Tuning a minibinder against a DUF732 protein

The target is a DUF732 domain-containing protein from Geodermatophilaceae, or possibly one domain of it: MAACGGEADEEAVQTAPAAEPAEPTEPYDVYLEEMDSAGLTPEVKPDEAVSVAGNTCDNTLPEMREFLTTMQTLYTGTEYDHFLEGRAYFIDAYCPNIRVVYDAATEAVAGVIVPPAGS

The starting design is a 92-residue minibinder: NYKKELKRVKYILYFIMMVIQIALPKSGSRKSRKTLRELKSEAQSVYNEFRSFVRSIKEGKIDDPEEEQKKIADLQSRAKKIKEKLLEVIRQ

Computed backbone of the complex, before any changes:
């Protein structure tokens, strides 16, 4: 195979790392992976994550509705949908037990959240 | 019991900060941006007092339940007033 003449030395020099990324176990890394897979830019920075979780994970339904209603007045078009999706990934990573409250709040404000088919 | 009220104060302060963070770059009015920056500064001050108060409780430096309740009520009242002004500004 002429294409492989220097390949033994090139392959040794170009040692591919055997350590492909392990699945993330830290909540923030799980959040980042979901955002990246969805093509979204994370709006929660690493040094903010514990504080945002501590607030969001304790929200009552009325508090969550108030927050989402207010954010809806600030965003346009797909910005709001992207914000809602990103926040859902954050909640799933940090406090999945609150996801039902979040979904109820988004339904009350923006209608039923349907994960985008084929997005 | 005061944990529930502390969580409410924390919610109001984070609501204010998150809303201002999004509203500032979207505001087209110089007057609104100035007001938003002033509200942010006021909220930061209340938040700093809140953090200091929570730290004092954790360190056992406050052992008077009535003093604790008065401080929590004060922080909540100030945070609610800032929130009311904020909602008024973004509605315009």
């Amino acid at each position: 195979m002429a294409a492989c003449g220097g390949e033994a030395d090139e392959e040794a020099v170009q040692t591919a790392p055997a350590a492909e990324p392990a699945e993330p176990t830290e909540p923030y890394d799980v959040y980042l992976e979901e955002m990246d897979s969805a093509g979204l830019t994370p709006e929660v920075k690493p040094d903010e994550a514990v504080s945002v979780a501590g607030n969001t994970c304790d929200n009552t339904l009325p508090e969550m509705r108030e927050f989402l209603t207010t954010m809806q007045t600030l965003y346009t078009g797909t910005e709001y949908d992207h914000f809602l999706e990103g926040r859902a990934y954050f909640i799933d990573a940090y406090c999945p037990n609150i996801r039902v409250v979040y979904d109820a709040a988004t339904e009350a404000v923006a209608g039923v959240i349907v994960p985008p088919a084929g997005s | 019991n005061y944990k529930k009220e502390l969580k409410r104060v924390k919610y109001i302060l984070y609501f204010i900060m998150m809303v201002i963070q999004i509203a500032l770059p979207k505001s087209g009015s110089r007057k609104s941006r100035k007001t938003l920056r002033e509200l942010k500064s006021e909220a930061q001050s209340v938040y700093n007092e809140f953090r200091s108060f929570v730290r004092s409780i954790k360190e056992g430096k406050i052992d008077d339940p009535e003093e604790e309740q008065k401080k929590i009520a004060d922080l909540q009242s100030r945070a609610k007033k800032i929130k009311e002004k904020l909602l008024e500004v973004i509605r315009q």

The site spans helical stretches of the target and nearby loops. Target F67, T70, M71, L74 and Y75 form a largely hydrophobic patch, bordered by the acidic E63, E66 and E79, with polar S51, N55 and N59 alongside. The binder lays its first helix across this surface, while K83 and I90 from its third helix reach target E66 and L74.

All structures and binding outcomes here come from a prediction model, and none has been measured. Each step edits the reference, meaning the best design so far, and is compared with it. Every edited position lies in the binder's first helix.

Q: What does V19→A do to the starting design?

A: It is predicted to weaken binding sharply. Binder V19 rests against target T70 and M71, and with alanine the model cannot place the binder reliably. Removing two methyl groups probably leaves a gap over the hydrophobic patch.

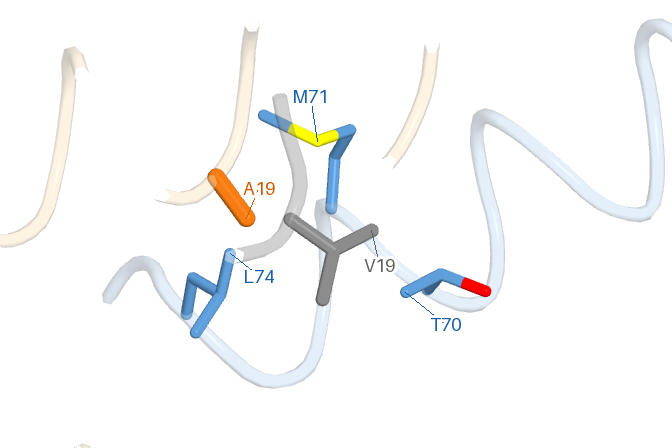
V19→A near target T70, M71 and L74, with the old side chain in gray, the new one in orange and target residues in blue. Here and below, any dashes link polar atoms that lie close in one sampled model; the description keeps to bonds found in a majority of the models.

Q: How does the binder fare with K26→L?

A: It is far less likely to bind, by the model, and its position on the target becomes uncertain. Binder K26 lies against target L74 and Y75 and forms a salt bridge with E79. Leucine is hydrophobic but lacks lysine's reach and charged tip, which may explain the loss.

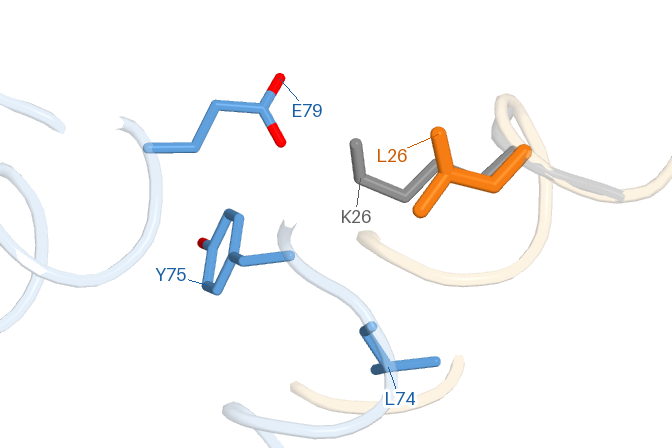
K26→L, overlaid on the earlier design's pose, with target L74, Y75 and E79.

Q: What happens when R8→F and Y14→L come together?

A: The modelled interaction gets much weaker, and no dependable pose emerges. In the reference, binder R8 pairs with target E63, and binder Y14 leans on target S51 and N55. Both edits put purely hydrophobic groups where the partners were polar, but their effects cannot be separated.

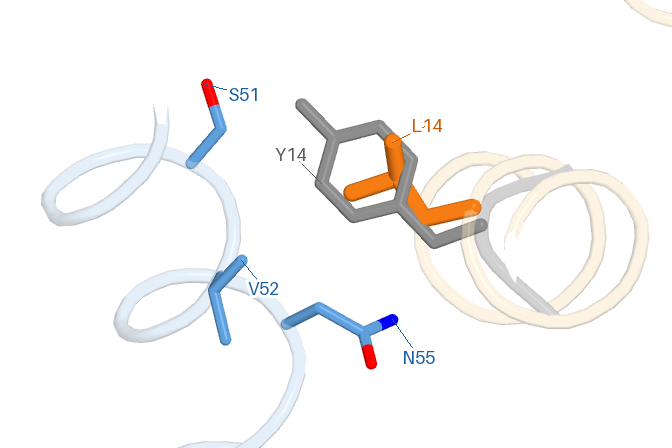
Y14→L, overlaid on the earlier design's pose, with target S51, V52 and N55.

Q: What about R8→H with Y14→F?

A: Predicted binding is essentially unchanged. Binder H8 gives up the salt bridge to target E63 and finds no lasting partner, while binder F14 sits against target V52 and N55. Either the bridge and the tyrosine hydroxyl matter little here, or the edits offset each other. The starting design remains the reference.

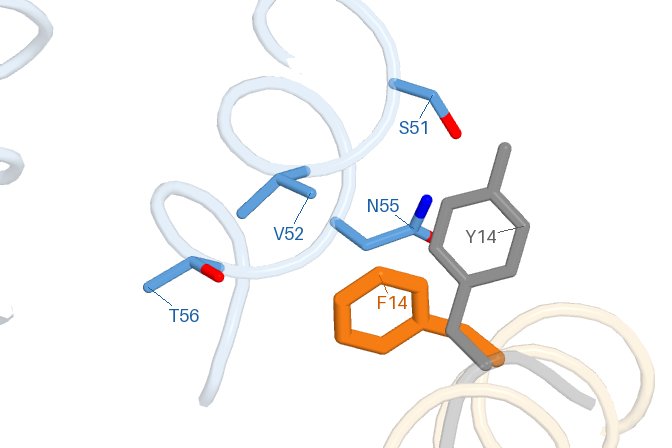
Y14→F with target S51, V52, N55 and T56.

Q: What comes of F15→S?

A: This edit is predicted to destabilize the complex severely. The ring of binder F15 covers target E66, F67 and T70, whereas the serine variant has no trustworthy pose. A small polar group presumably cannot replace so much buried surface.

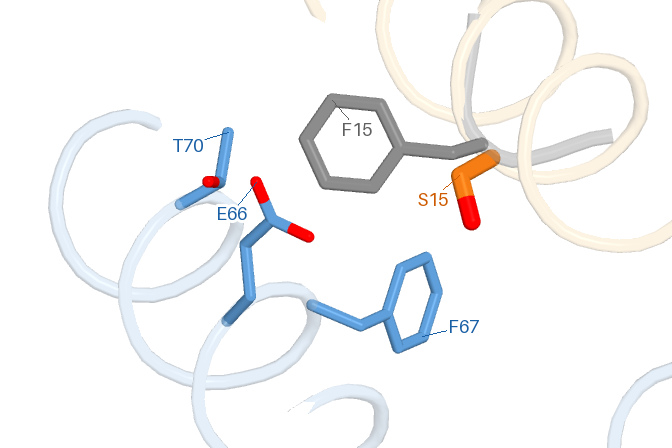
F15→S, overlaid on the earlier design's pose, with target E66, F67 and T70.

Q: How does F15→W compare with the reference?

A: The modelled interaction is far weaker. Binder W15 keeps only target T70 of its former partners. Elsewhere, binder Q21 gains a hydrogen bond to target E48, and binder K10 loses one to the backbone of target G54. The double ring may fit poorly enough to shift the helix.

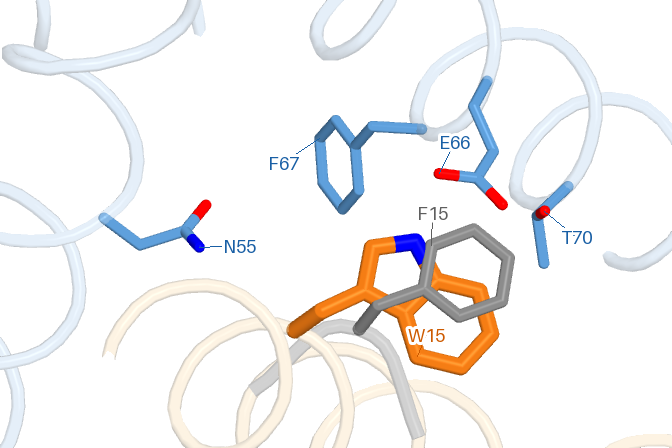
F15→W with target N55, E66, F67 and T70.

Q: What is the effect of K7→I?

A: It is predicted to weaken binding. Lysine and isoleucine at this binder position both merely graze target D58, so the contacts do not explain the result. Losing a positive charge near an acidic surface is one possibility.

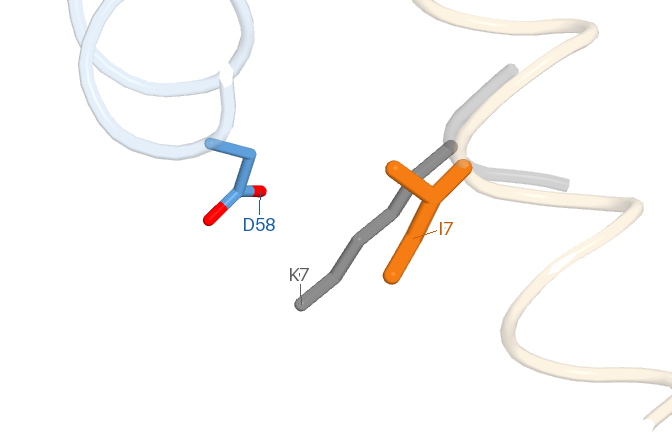
K7→I with target D58.

Q: How do R8→K and Y11→F work as a pair?

A: The design is less likely to bind, by the model. Binder K8 stays positive but does not hold the salt bridge to target E63. Binder Y11 lies against target N59 and E63 and hydrogen bonds to E66 and the E63 backbone; phenylalanine, lacking the hydroxyl, only rests on E63. Either edit could be responsible.

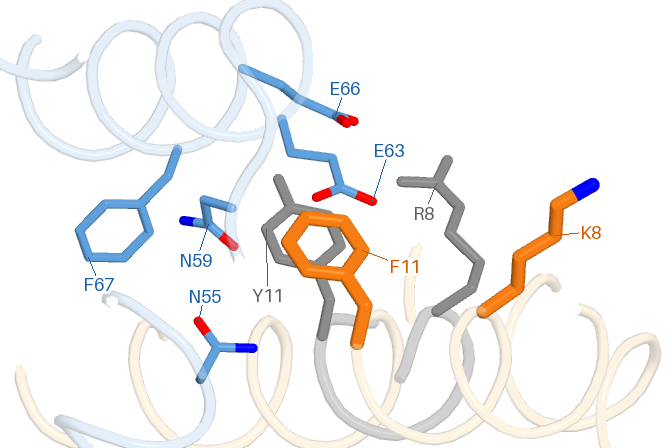
Y11→F and R8→K with target N55, N59, E63, E66 and F67.

Q: What does Y14→N change?

A: The modelled interaction stays about as strong, so the edit is not kept. Binder N14 retains target N55 but leaves S51. Binder M18, V19 and Q21 pick up target T56, F67 and the E43 backbone, respectively, while binder K10 loses its bond to target G54 and binder Y11 leaves target N59. These shifts may cancel, and a ring at position 14 appears optional.

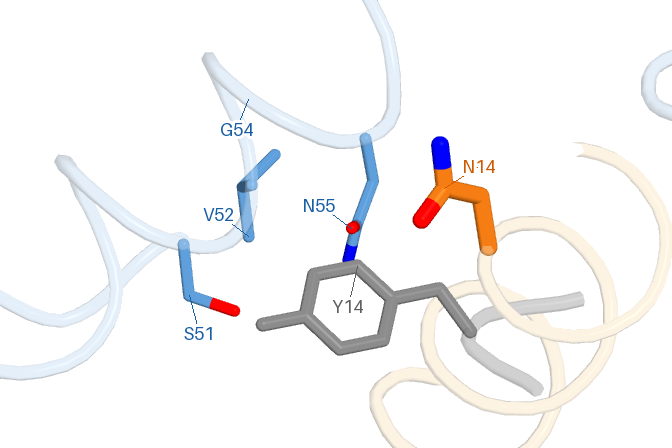
Y14→N with target S51, V52, G54 and N55.

Q: What follows from I22→V?

A: It is predicted to strengthen binding, and this design becomes the reference. Binder V22 meets target M71, L74 and Y75, just as isoleucine does. The contacts leave the gain unexplained, though a side chain one carbon smaller might settle more easily into the patch.

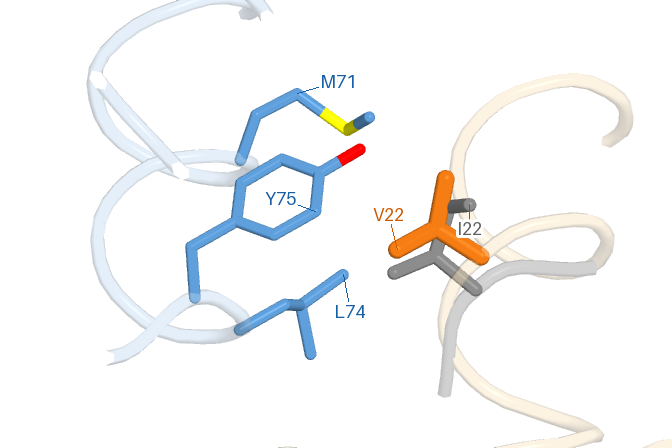
I22→V with target M71, L74 and Y75.

Q: What do V19→N and V22→S do together?

A: They make the design much less likely to bind, by the model, which finds no convincing arrangement. In the reference, binder V19 touches target T70, and binder V22 covers target M71, L74 and Y75. Burying polar groups here would probably cost them their bonds to water, although neither edit is tested alone.

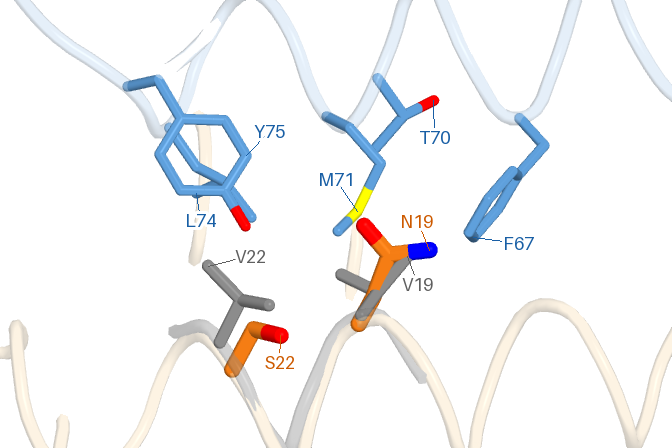
V22→S and V19→N, overlaid on the earlier design's pose, with target F67, T70, M71, L74 and Y75.

Q: What is the result of K4→R with Q21→K?

A: The pair is predicted to stabilize the complex, and both edits join the reference. Binder position 4 has no persistent target contact before or after. Binder K21 keeps the hydrogen bond that Q21 now makes to the backbone of target E43, and adds a salt bridge to E48. That bridge is a plausible source of the gain, but this step cannot isolate it.

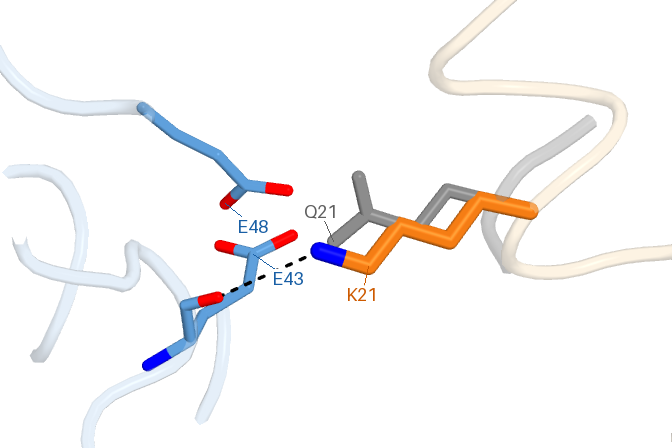
Q21→K with target E43 and E48.

Q: How does the design respond to Y11→F plus K26→Q?

A: The modelled interaction gets weaker. Binder F11 still lies against target N59 and E63, but the hydrogen bonds are gone. Binder Q26 exchanges the E79 salt bridge and its packing against target L74 and Y75 for a hydrogen bond to the L74 backbone. Both steps containing Y11→F lose ground, which suggests the hydroxyl matters, though each includes another edit.

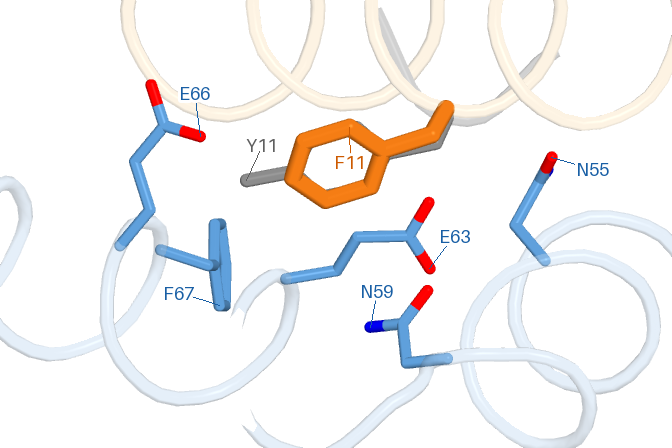
Y11→F with target N55, N59, E63, E66 and F67.

Q: What happens with Y14→G?

A: The design is more likely to bind, by the model, and takes over as the reference. By this stage binder Y14 contacts target V52, N55 and F67 and hydrogen bonds to R87; glycine only brushes N55. However, binder R8 gains a hydrogen bond to the backbone of target D58, binder K10 settles against target G54, and binder M18 reaches target M71. Glycine usually costs helix stability, but here it may let its neighbors seat better. Smaller is not automatically better, since asparagine made no difference in the earlier background.

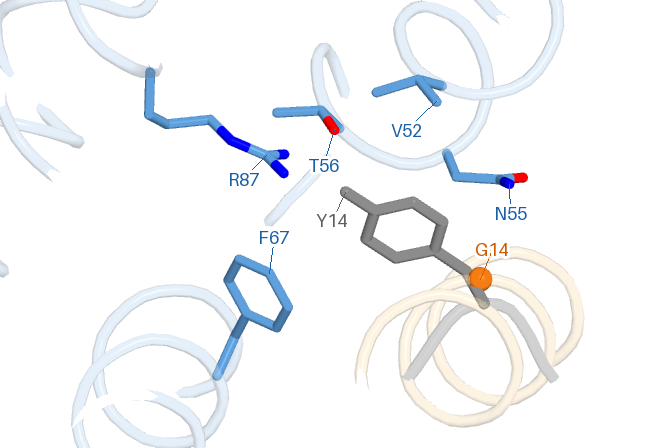
Y14→G with target V52, N55, T56, F67 and R87.

Q: Where does F15→V leave the design?

A: Predicted binding weakens. Where phenylalanine spans target E66, F67 and T70, valine scarcely reaches F67. Binder V19 gains target L74, but binder R8 loses its D58 bond and its packing against target E63, and binder K10 loses its packing against target G54. Valine seems too short to anchor this part of the helix.

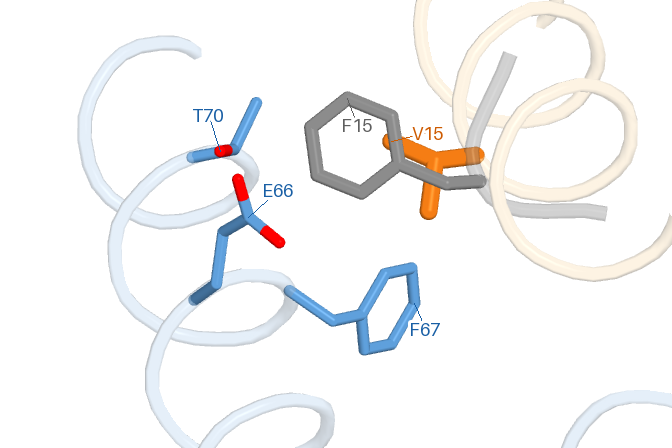
F15→V with target E66, F67 and T70.

Q: And what of F15→Y?

A: Binding is predicted to hold about level, and the reference keeps F15. Binder Y15 covers target E66, F67 and T70 and adds a hydrogen bond to T70, with no clear benefit. Taken with serine, valine and tryptophan, this suggests the spot suits a single aromatic ring.

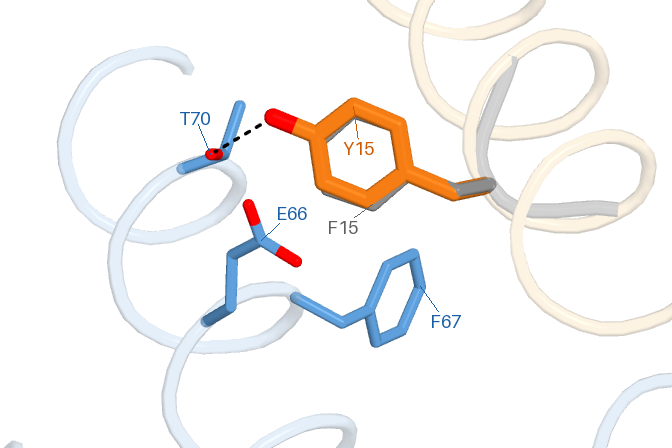
F15→Y with target E66, F67 and T70.

The best design overall carries K4→R, Y14→G, Q21→K and I22→V. It is predicted to bind far more strongly than the start, with a confidently modelled interface.

Its sequence is: NYKRELKRVKYILGFIMMVIKVALPKSGSRKSRKTLRELKSEAQSVYNEFRSFVRSIKEGKIDDPEEEQKKIADLQSRAKKIKEKLLEVIRQ

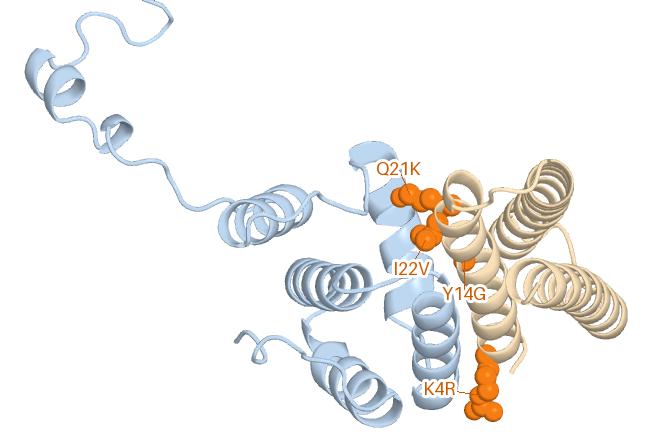
The final complex, with the target in pale blue, the binder in pale orange and side chains that differ from the start as orange spheres.

For this target, the predictions favor a helix with a well-fitted hydrophobic center: phenylalanine or tyrosine at binder position 15 over target E66, F67 and T70, valine at 19 against T70, and valine at 22 against M71, L74 and Y75. Binder M18, A23 and I90 complete that surface, though they are untested. Position 14 does best as glycine in the final background.

Around the center, the predictions favor positive charges facing the target's acids: binder K26 for E79, K21 for E48 and K7 near D58. Binder R8 and K83 also pair with target E63 and E66, although neither is tested alone. Tyrosine is the preferred choice at 11, where it hydrogen bonds to the target. The model disfavors serine, valine or tryptophan at 15, alanine at 19, polar residues at 19 and 22 together, and hydrophobic replacements for the lysines at 7 and 26.